# Reading a nanobody interface on ribosomal protein uL29

The binder covers a mostly helical surface of bacterial uL29, a protein of the large ribosomal subunit. Leucines and methionines lie exposed there among charged side chains.

Target sequence: MSTNKWFKEEKLRDKSVSELRDMARELKSLSFTHRMDRLSGKLENYRMIPQTRRRLAAVYNLIREKELNGGAK

Starting nanobody: QVQLQESGGGLEQPGGSLRLSCATSGVTGSIFSIGWYRQAPGKQRELVATFAGKRITLYADFVEGRFTISRDNAKNTVYLQMNGLRPEDTAVYYCHAELPRGSPLDRDGYWGQGTQVTVSS

The two are predicted to dock like this:
């Protein structure tokens, strides 16, 4: 499943670079929490870890796209 | 006490739609996560969709854009809009919330009783 559906449903393209950076920070923190949960046996669904990483990558790619388009190299 | 009450399940045809609701009560602080899991007979409980923190929404890959999680903070209710239903979506759907006890790593989990969704021709 591609991340394009997630972008559309989350309306990420409508968000500012500042808000996308906040999301990236939250995704990093969530990824750490999930890994700690897995190590302690608390994680209910191990598939959260790869999904969180995919979402983080998608957010970073969109930030890069917006900065390139807005900054005109 | 924290309570989660699901509703909106039922019988539907393939391609149909349902909207699940999870009413919350007894929450006195912040919510780390709130969302939906499902369990079909003989299978493990699995994530469907969840809010995680302030800004993050996670969806299982099998959702494929068919389901949307939303919330109405005035009603303390979280919704799962289910479109394009398929027979493999047949399961009991559970609302699940995690509330922190002072840190994101130290959380209490709460489950609702579940609502049955059945998709058959």
């Amino acid at each position: 499943m591609s991340t394009n559906k997630w972008f559309k449903e989350e309306k990420l393209r409508d968000k500012s670079v500042s808000e996308l950076r906040d999301m990236a920070r939250e995704l990093k923190s969530l990824s750490f929490t999930h890994r700690m949960d897995r190590l302690s046996g608390k994680l209910e669904n191990y598939r959260m870890i790869p999904q969180t990483r995919r979402r983080l990558a998608a957010v970073y790619n969109l930030i890069r796209e917006k900065e390139l388009n807005g900054g005109a190299k | 006490q924290v309570q989660l009450q699901e509703s909106g399940g039922g019988l539907e045809q393939p391609g149909g739609s349902l909207r699940l609701s999870c009413a919350t009560s007894g929450v006195t602080g912040s919510i780390f996560s709130i969302g939906w899991y499902r369990q079909a007979p003989g299978k493990q409980r699995e994530l469907v969709a969840t809010f995680a923190g302030k800004r993050i929404t996670l969806y299982a890959d099998f959702v494929e854009g068919r389901f949307t999680i939303s919330r109405d903070n005035a009603k303390n209710t979280v919704y799962l809009q289910m479109n394009g239903l398929r027979p493999e979506d047949t399961a009991v759907y559970y609302c699940h919330a995690e509330l922190p006890r002072g840190s994101p790593l130290d959380r209490d989990g709460y489950w609702g009783q579940g609502t049955q969704v059945t998709v058959s021709s």

Residues are numbered sequentially along each chain, not by an antibody scheme. Every structure and binding outcome here is a computed prediction, and none comes from an experiment. In each round, a script makes mutations in the best design so far, and the variant is compared with that design.

## The CDR2 strand, CDR1 and CDR3

Does T57S+L105D improve predicted binding? No, it is a large regression. Binder T57 in CDR2 hydrogen-bonds to target E10, while L105 in CDR3 rests against target F32, T33 and M36. Serine keeps a hydroxyl, but aspartate brings charge to a largely nonpolar patch, which seems the likelier problem. The variant has no reliable pose, so its contacts are unknown.

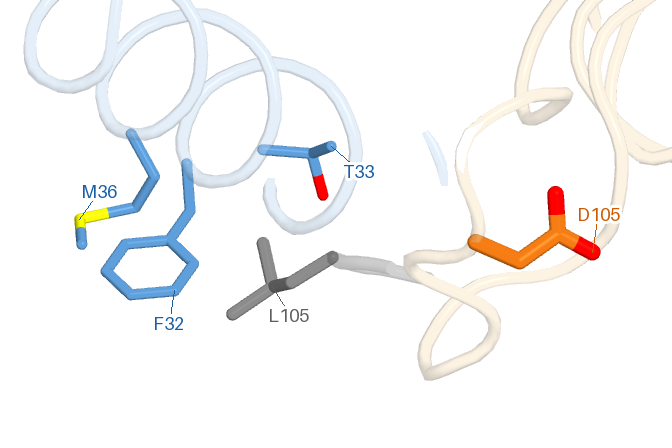
L105D is overlaid on the earlier pose near target F32, T33 and M36, with the old side chain gray, the new one orange and target residues blue. Here and below, any dashes link polar atoms that lie close in one sampled model; the text goes by what most predictions agree on, which may be fewer bonds.

What is the verdict on T57H+Y59R? Unfavourable; predicted binding goes down. Histidine may be unable to reproduce binder T57's bond to target E10. Y59, also in CDR2, bonds to target Q51 through the backbone, which arginine could in principle do too. The model cannot place this variant with confidence.

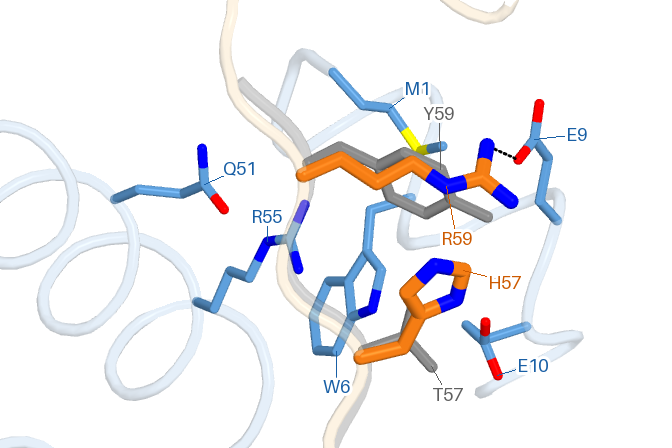
Y59R and T57H are shown with target M1, W6, E9, E10, Q51 and R55.

Does F32S+Y59W weaken the binder's predicted hold? Yes, greatly. The binder's own F32, in CDR1, lies against target L30 and T33, and serine offers little to replace that ring. Tryptophan adds bulk beside the backbone bond to target Q51. With no dependable pose, either mutation could be responsible.

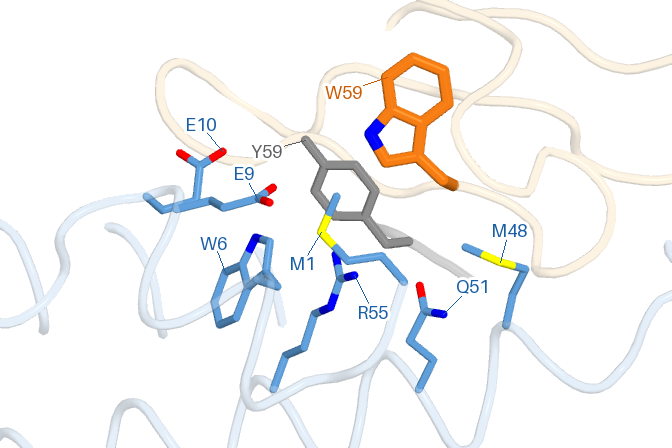
Y59W is shown with target residues including W6, E10, M48 and Q51.

Is Y59H+L105Q an improvement? No, predicted binding is much poorer, and the pose is uncertain. Histidine shrinks the ring at binder position 59. Glutamine is uncharged but still polar, and probably suits target F32 and M36 less well than leucine does.

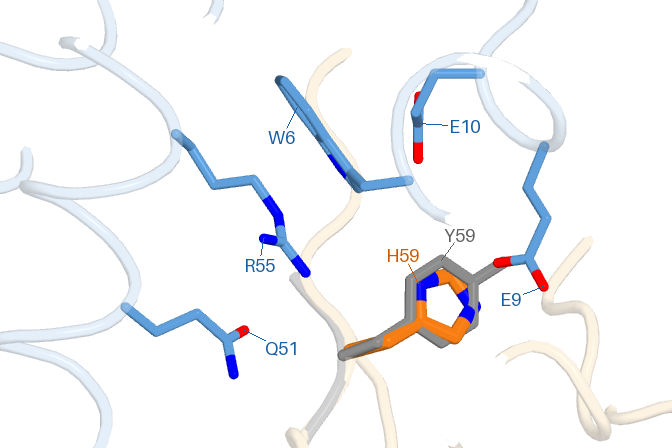
Y59H is overlaid on the earlier pose near target W6, E9, E10, Q51 and R55.

The starting nanobody remains the best design so far.

## The CDR2 tip and CDR3

How does R55H+P100R fare? Unfavourably; computed binding falls. Binder R55 in CDR2 lies along target D22, M23 and E26, forms salt bridges with the two acids and makes a backbone hydrogen bond to E26. Histidine is shorter and mostly neutral, so it is unlikely to keep those bridges. Binder P100 in CDR3 has no stable contact, though replacing a proline can loosen a loop. No trustworthy pose emerges.

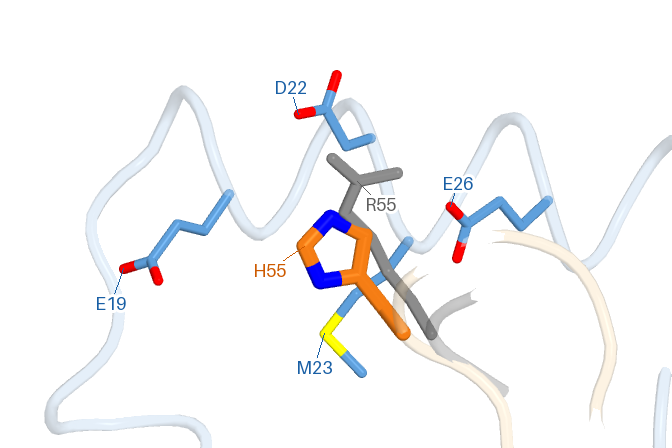
R55H is shown with target E19, D22, M23 and E26.

Does I56T+L105I loosen the modelled grip? Yes, severely, and the binder's placement becomes doubtful. Binder I56 in CDR2 nestles against target M23, E26 and L27, where threonine is smaller and more polar. Isoleucine at 105 stays hydrophobic but branches closer to the backbone, so shape may matter there as well as greasiness.

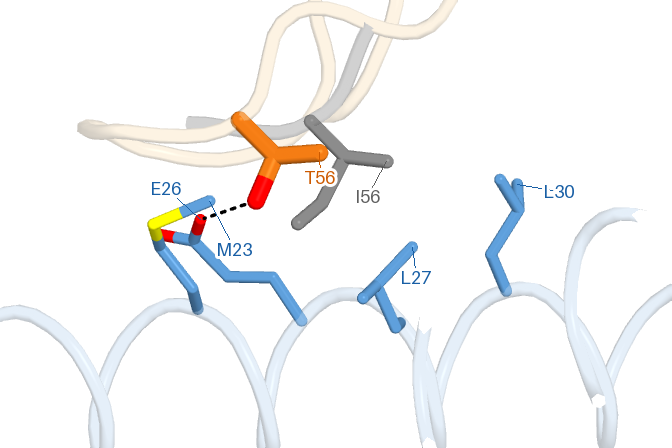
I56T is shown with target M23, E26, L27 and L30.

Does I56V+R107L improve predicted binding? No, it is a regression. Valine trims a carbon from the side chain facing target M23 and L27. Binder R107 in CDR3 forms a salt bridge with target D37, which leucine cannot make. Both losses are plausible causes, but there is no firm pose to check them against.

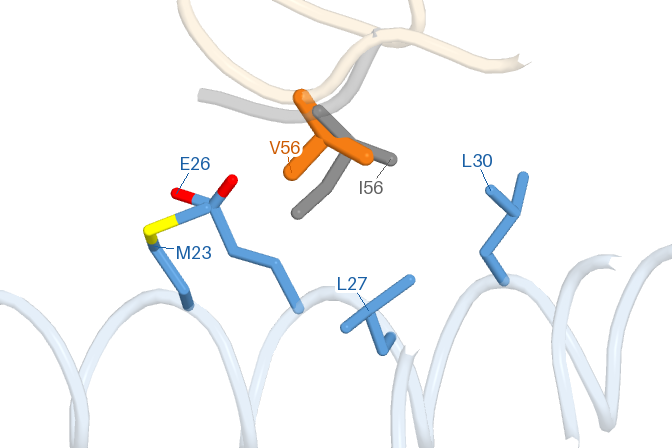
I56V is overlaid on the earlier pose near target M23, E26, L27 and L30.

What is the verdict on F32T+R107T? Very unfavourable; predicted binding drops sharply, with no settled pose. One threonine replaces the binder's ring on target L30 and T33, and the other removes the charge opposite target D37. Both are probably too short to cover the same ground.

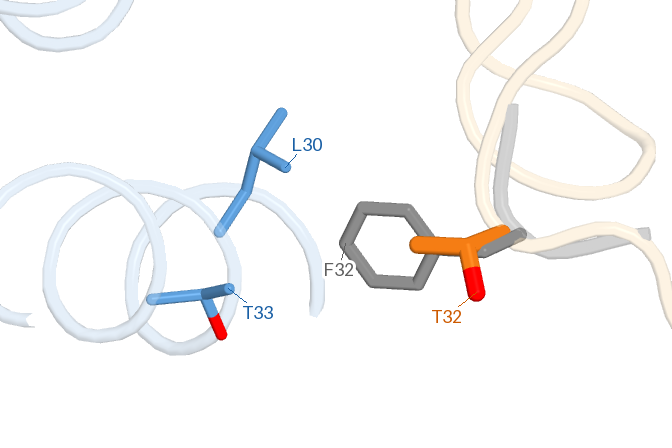
F32T is overlaid on the earlier pose near target L30 and T33.

Does R55K+R107K reduce the predicted hold? Yes, by a wide margin. Both binder positions stay positive, yet the model finds no convincing pose. Arginine's flat guanidinium group can bond in more directions than lysine's amine, which may matter opposite target D22, E26 or D37. Charge alone appears insufficient at one or both positions.

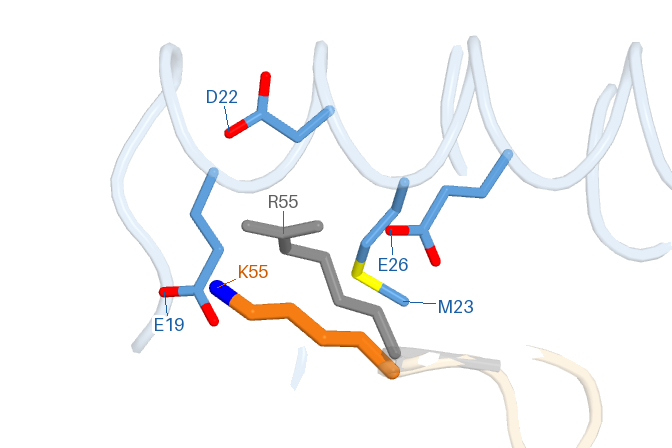
R55K is overlaid on the earlier pose near target E19, D22, M23 and E26.

Is K54E+L105N a step forward? No, predicted binding takes a large step back. Binder K54 in CDR2 only grazes target E26, but glutamate there would put like charges close together. Asparagine puts a short polar group where leucine meets target F32 and M36. The pose is too uncertain to apportion the loss.

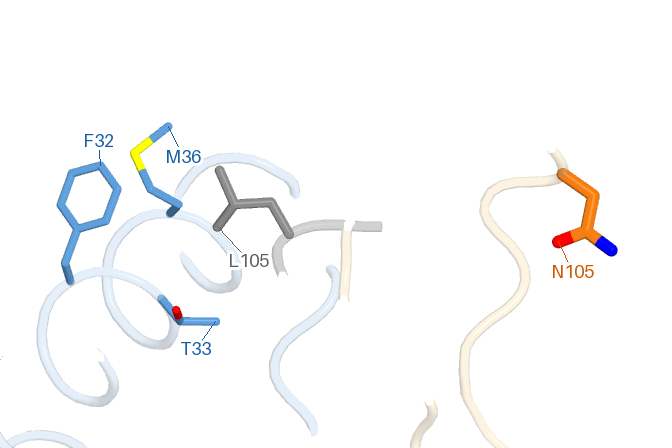
L105N is overlaid on the earlier pose near target F32, T33 and M36.

None of these mutations is carried forward.

## The helix face around target L30 and T33

How does F32L+L58V fare? Very unfavourably; modelled binding falls steeply. Binder F32 and L58, the latter in CDR2, both lean on target L30. Their replacements are hydrophobic but smaller, and may leave that leucine poorly covered, although no reliable pose confirms it.

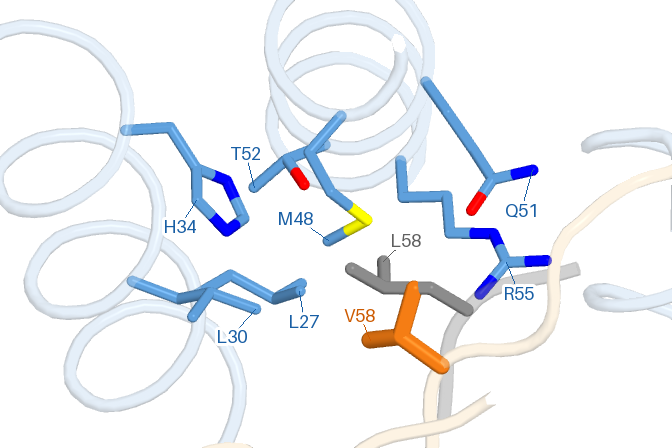
L58V is shown with target residues including L27, L30, H34 and M48.

Does F32M+R107G weaken the predicted hold? Yes, greatly, leaving the pose unresolved. Methionine is nonpolar but lacks the flat, rigid face that binder F32 presents to target L30 and T33. Glycine removes the side chain that pairs with target D37 and may make CDR3 floppier.

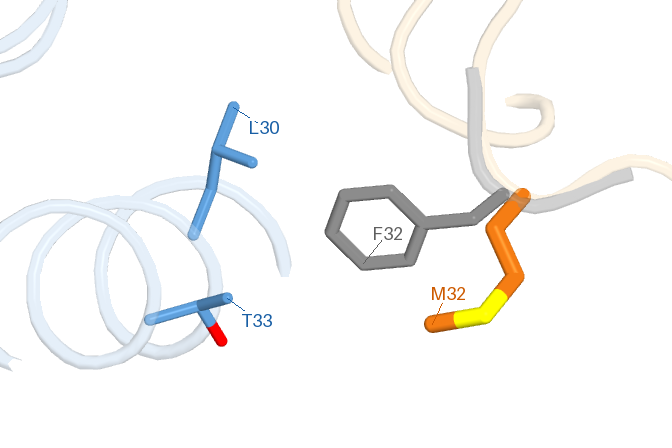
F32M is overlaid on the earlier pose near target L30 and T33.

Does Y59L+L105Y improve computed binding? No, it is a regression, again without a secure pose. Tyrosine may be too bulky for binder L105's place against target F32, T33 and M36. Y59's bond to target Q51 uses the backbone, so it does not explain why each variant replacing that tyrosine loses ground. The accompanying mutations could be responsible.

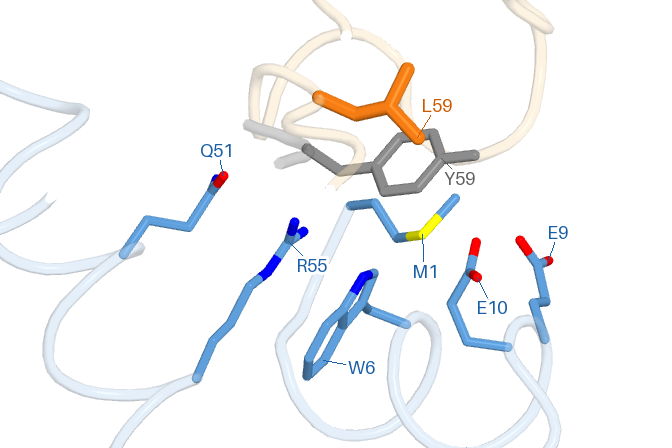
Y59L is shown with target M1, W6, E9, E10, Q51 and R55.

What is the verdict on G53F+P104L? Very favourable; predicted binding rises sharply. Binder G53 in CDR2 has no lasting contact, whereas phenylalanine lies against target E26, S29 and L30. In CDR3, P104 brushes target T33, and leucine only brushes S29 and T33. The ring's new coverage of the helix is the likelier source of the gain, though neither mutation is tested alone.

Elsewhere, binder K54 gains a backbone hydrogen bond to target E26. In the framework, D61 switches its salt bridge from target R54 to R47, and L47 loses its packing against target N45. This variant becomes the best design so far.

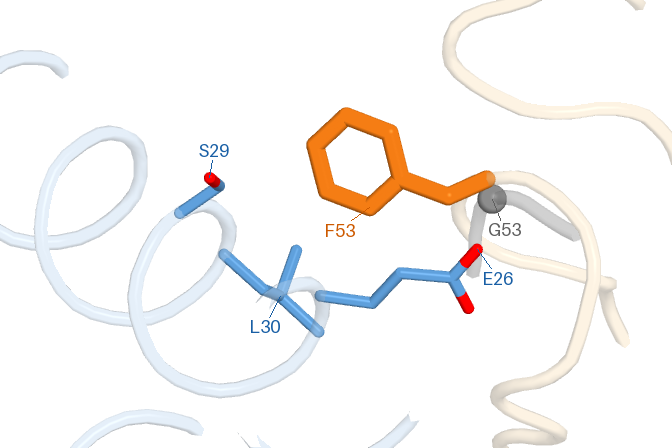
G53F is shown with target E26, S29 and L30.

Does adding I34L+L58Q reduce the predicted hold? No, the hold becomes firmer. Binder position 34 in CDR1 makes no steady contact with either side chain. L58 at this stage packs against target L30 and M48, while glutamine only skims those residues and target R55. Binder D61 also loses a hydrogen bond to the backbone of target M1. These contacts do not explain the gain, but both mutations are carried forward.

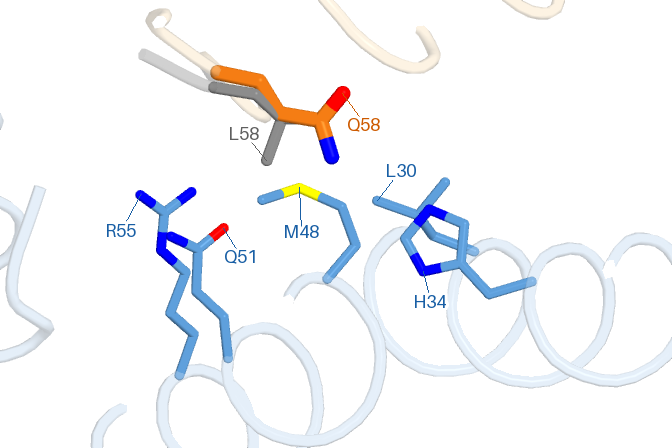
L58Q is shown with target L30, H34, M48, Q51 and R55.

Does F53P+L105F improve predicted binding? No, it is a large regression with no credible pose. Proline removes the binder's ring from target E26, S29 and L30 and constrains the CDR2 backbone. Binder L105, which now packs against target F32 and M36 and makes a backbone hydrogen bond to K42, gives way to a larger side chain that may fit poorly. Neither mutation is kept.

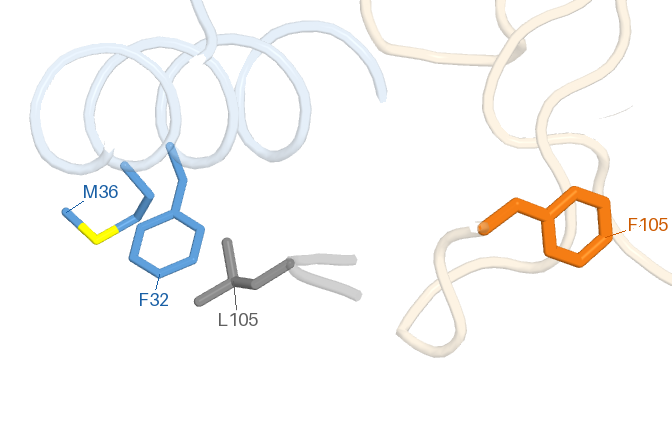
L105F is overlaid on the earlier pose near target F32 and M36.

How does G29S+A52R fare? Favourably; predicted binding goes up. Binder position 29 in CDR1 has no stable contact before or after. In CDR2, arginine packs against target L30 as alanine does, perhaps using its long hydrocarbon stem, and it forms no salt bridge. Binder Q58 now settles against target M48. Closer packing may explain the gain, but neither mutation can be credited alone. Both are kept.

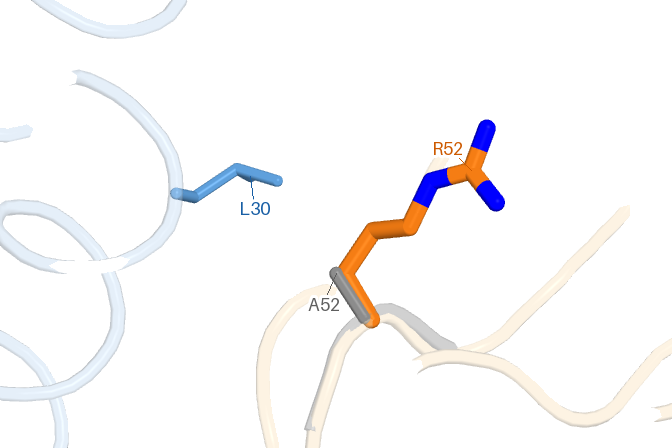
A52R is shown with target L30.

## What this surface wants from a binder

The best design overall carries G29S+I34L+A52R+G53F+L58Q+P104L. It has a confidently modelled interface and is predicted to bind far better than the starting nanobody.

Final sequence: QVQLQESGGGLEQPGGSLRLSCATSGVTSSIFSLGWYRQAPGKQRELVATFRFKRITQYADFVEGRFTISRDNAKNTVYLQMNGLRPEDTAVYYCHAELPRGSLLDRDGYWGQGTQVTVSS

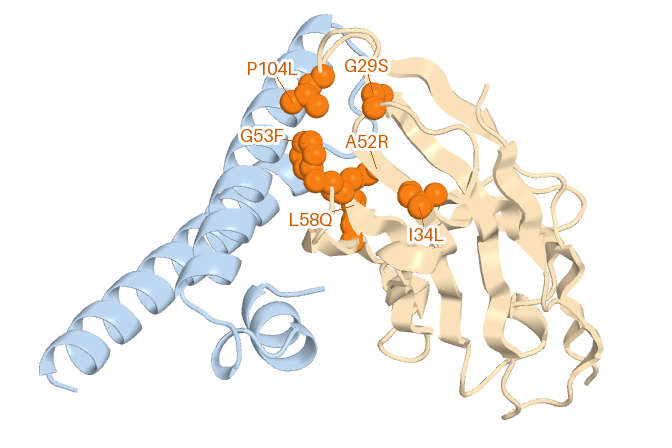
The whole final complex shows the target in pale blue and the binder in pale orange, with side chains that differ from the start as orange spheres.

The predictions favour generous nonpolar coverage around target L30, supplied by the binder's aromatic F32 and F53 together with R52. They also favour isoleucine at binder position 56 against target M23 and L27, and leucine at 105 against target F32 and M36. Position 58 is less tied to a hydrophobic side chain, since glutamine there can pack against target M48.

For the target's acids, the predictions favour binder R55 opposite D22 and E26, R107 opposite D37, and T57 hydrogen-bonded to E10 and W6. Binder D61 pairs with target R47, and Y59 rests on target M1.

The mutations to avoid, on these predictions, are those that shrink the binder's rings at 32 or 53, shorten I56, replace R55 or R107 even with lysine, or change L105 to a polar, differently branched or aromatic residue. Because the mutations all come in pairs, each single-position preference remains an inference.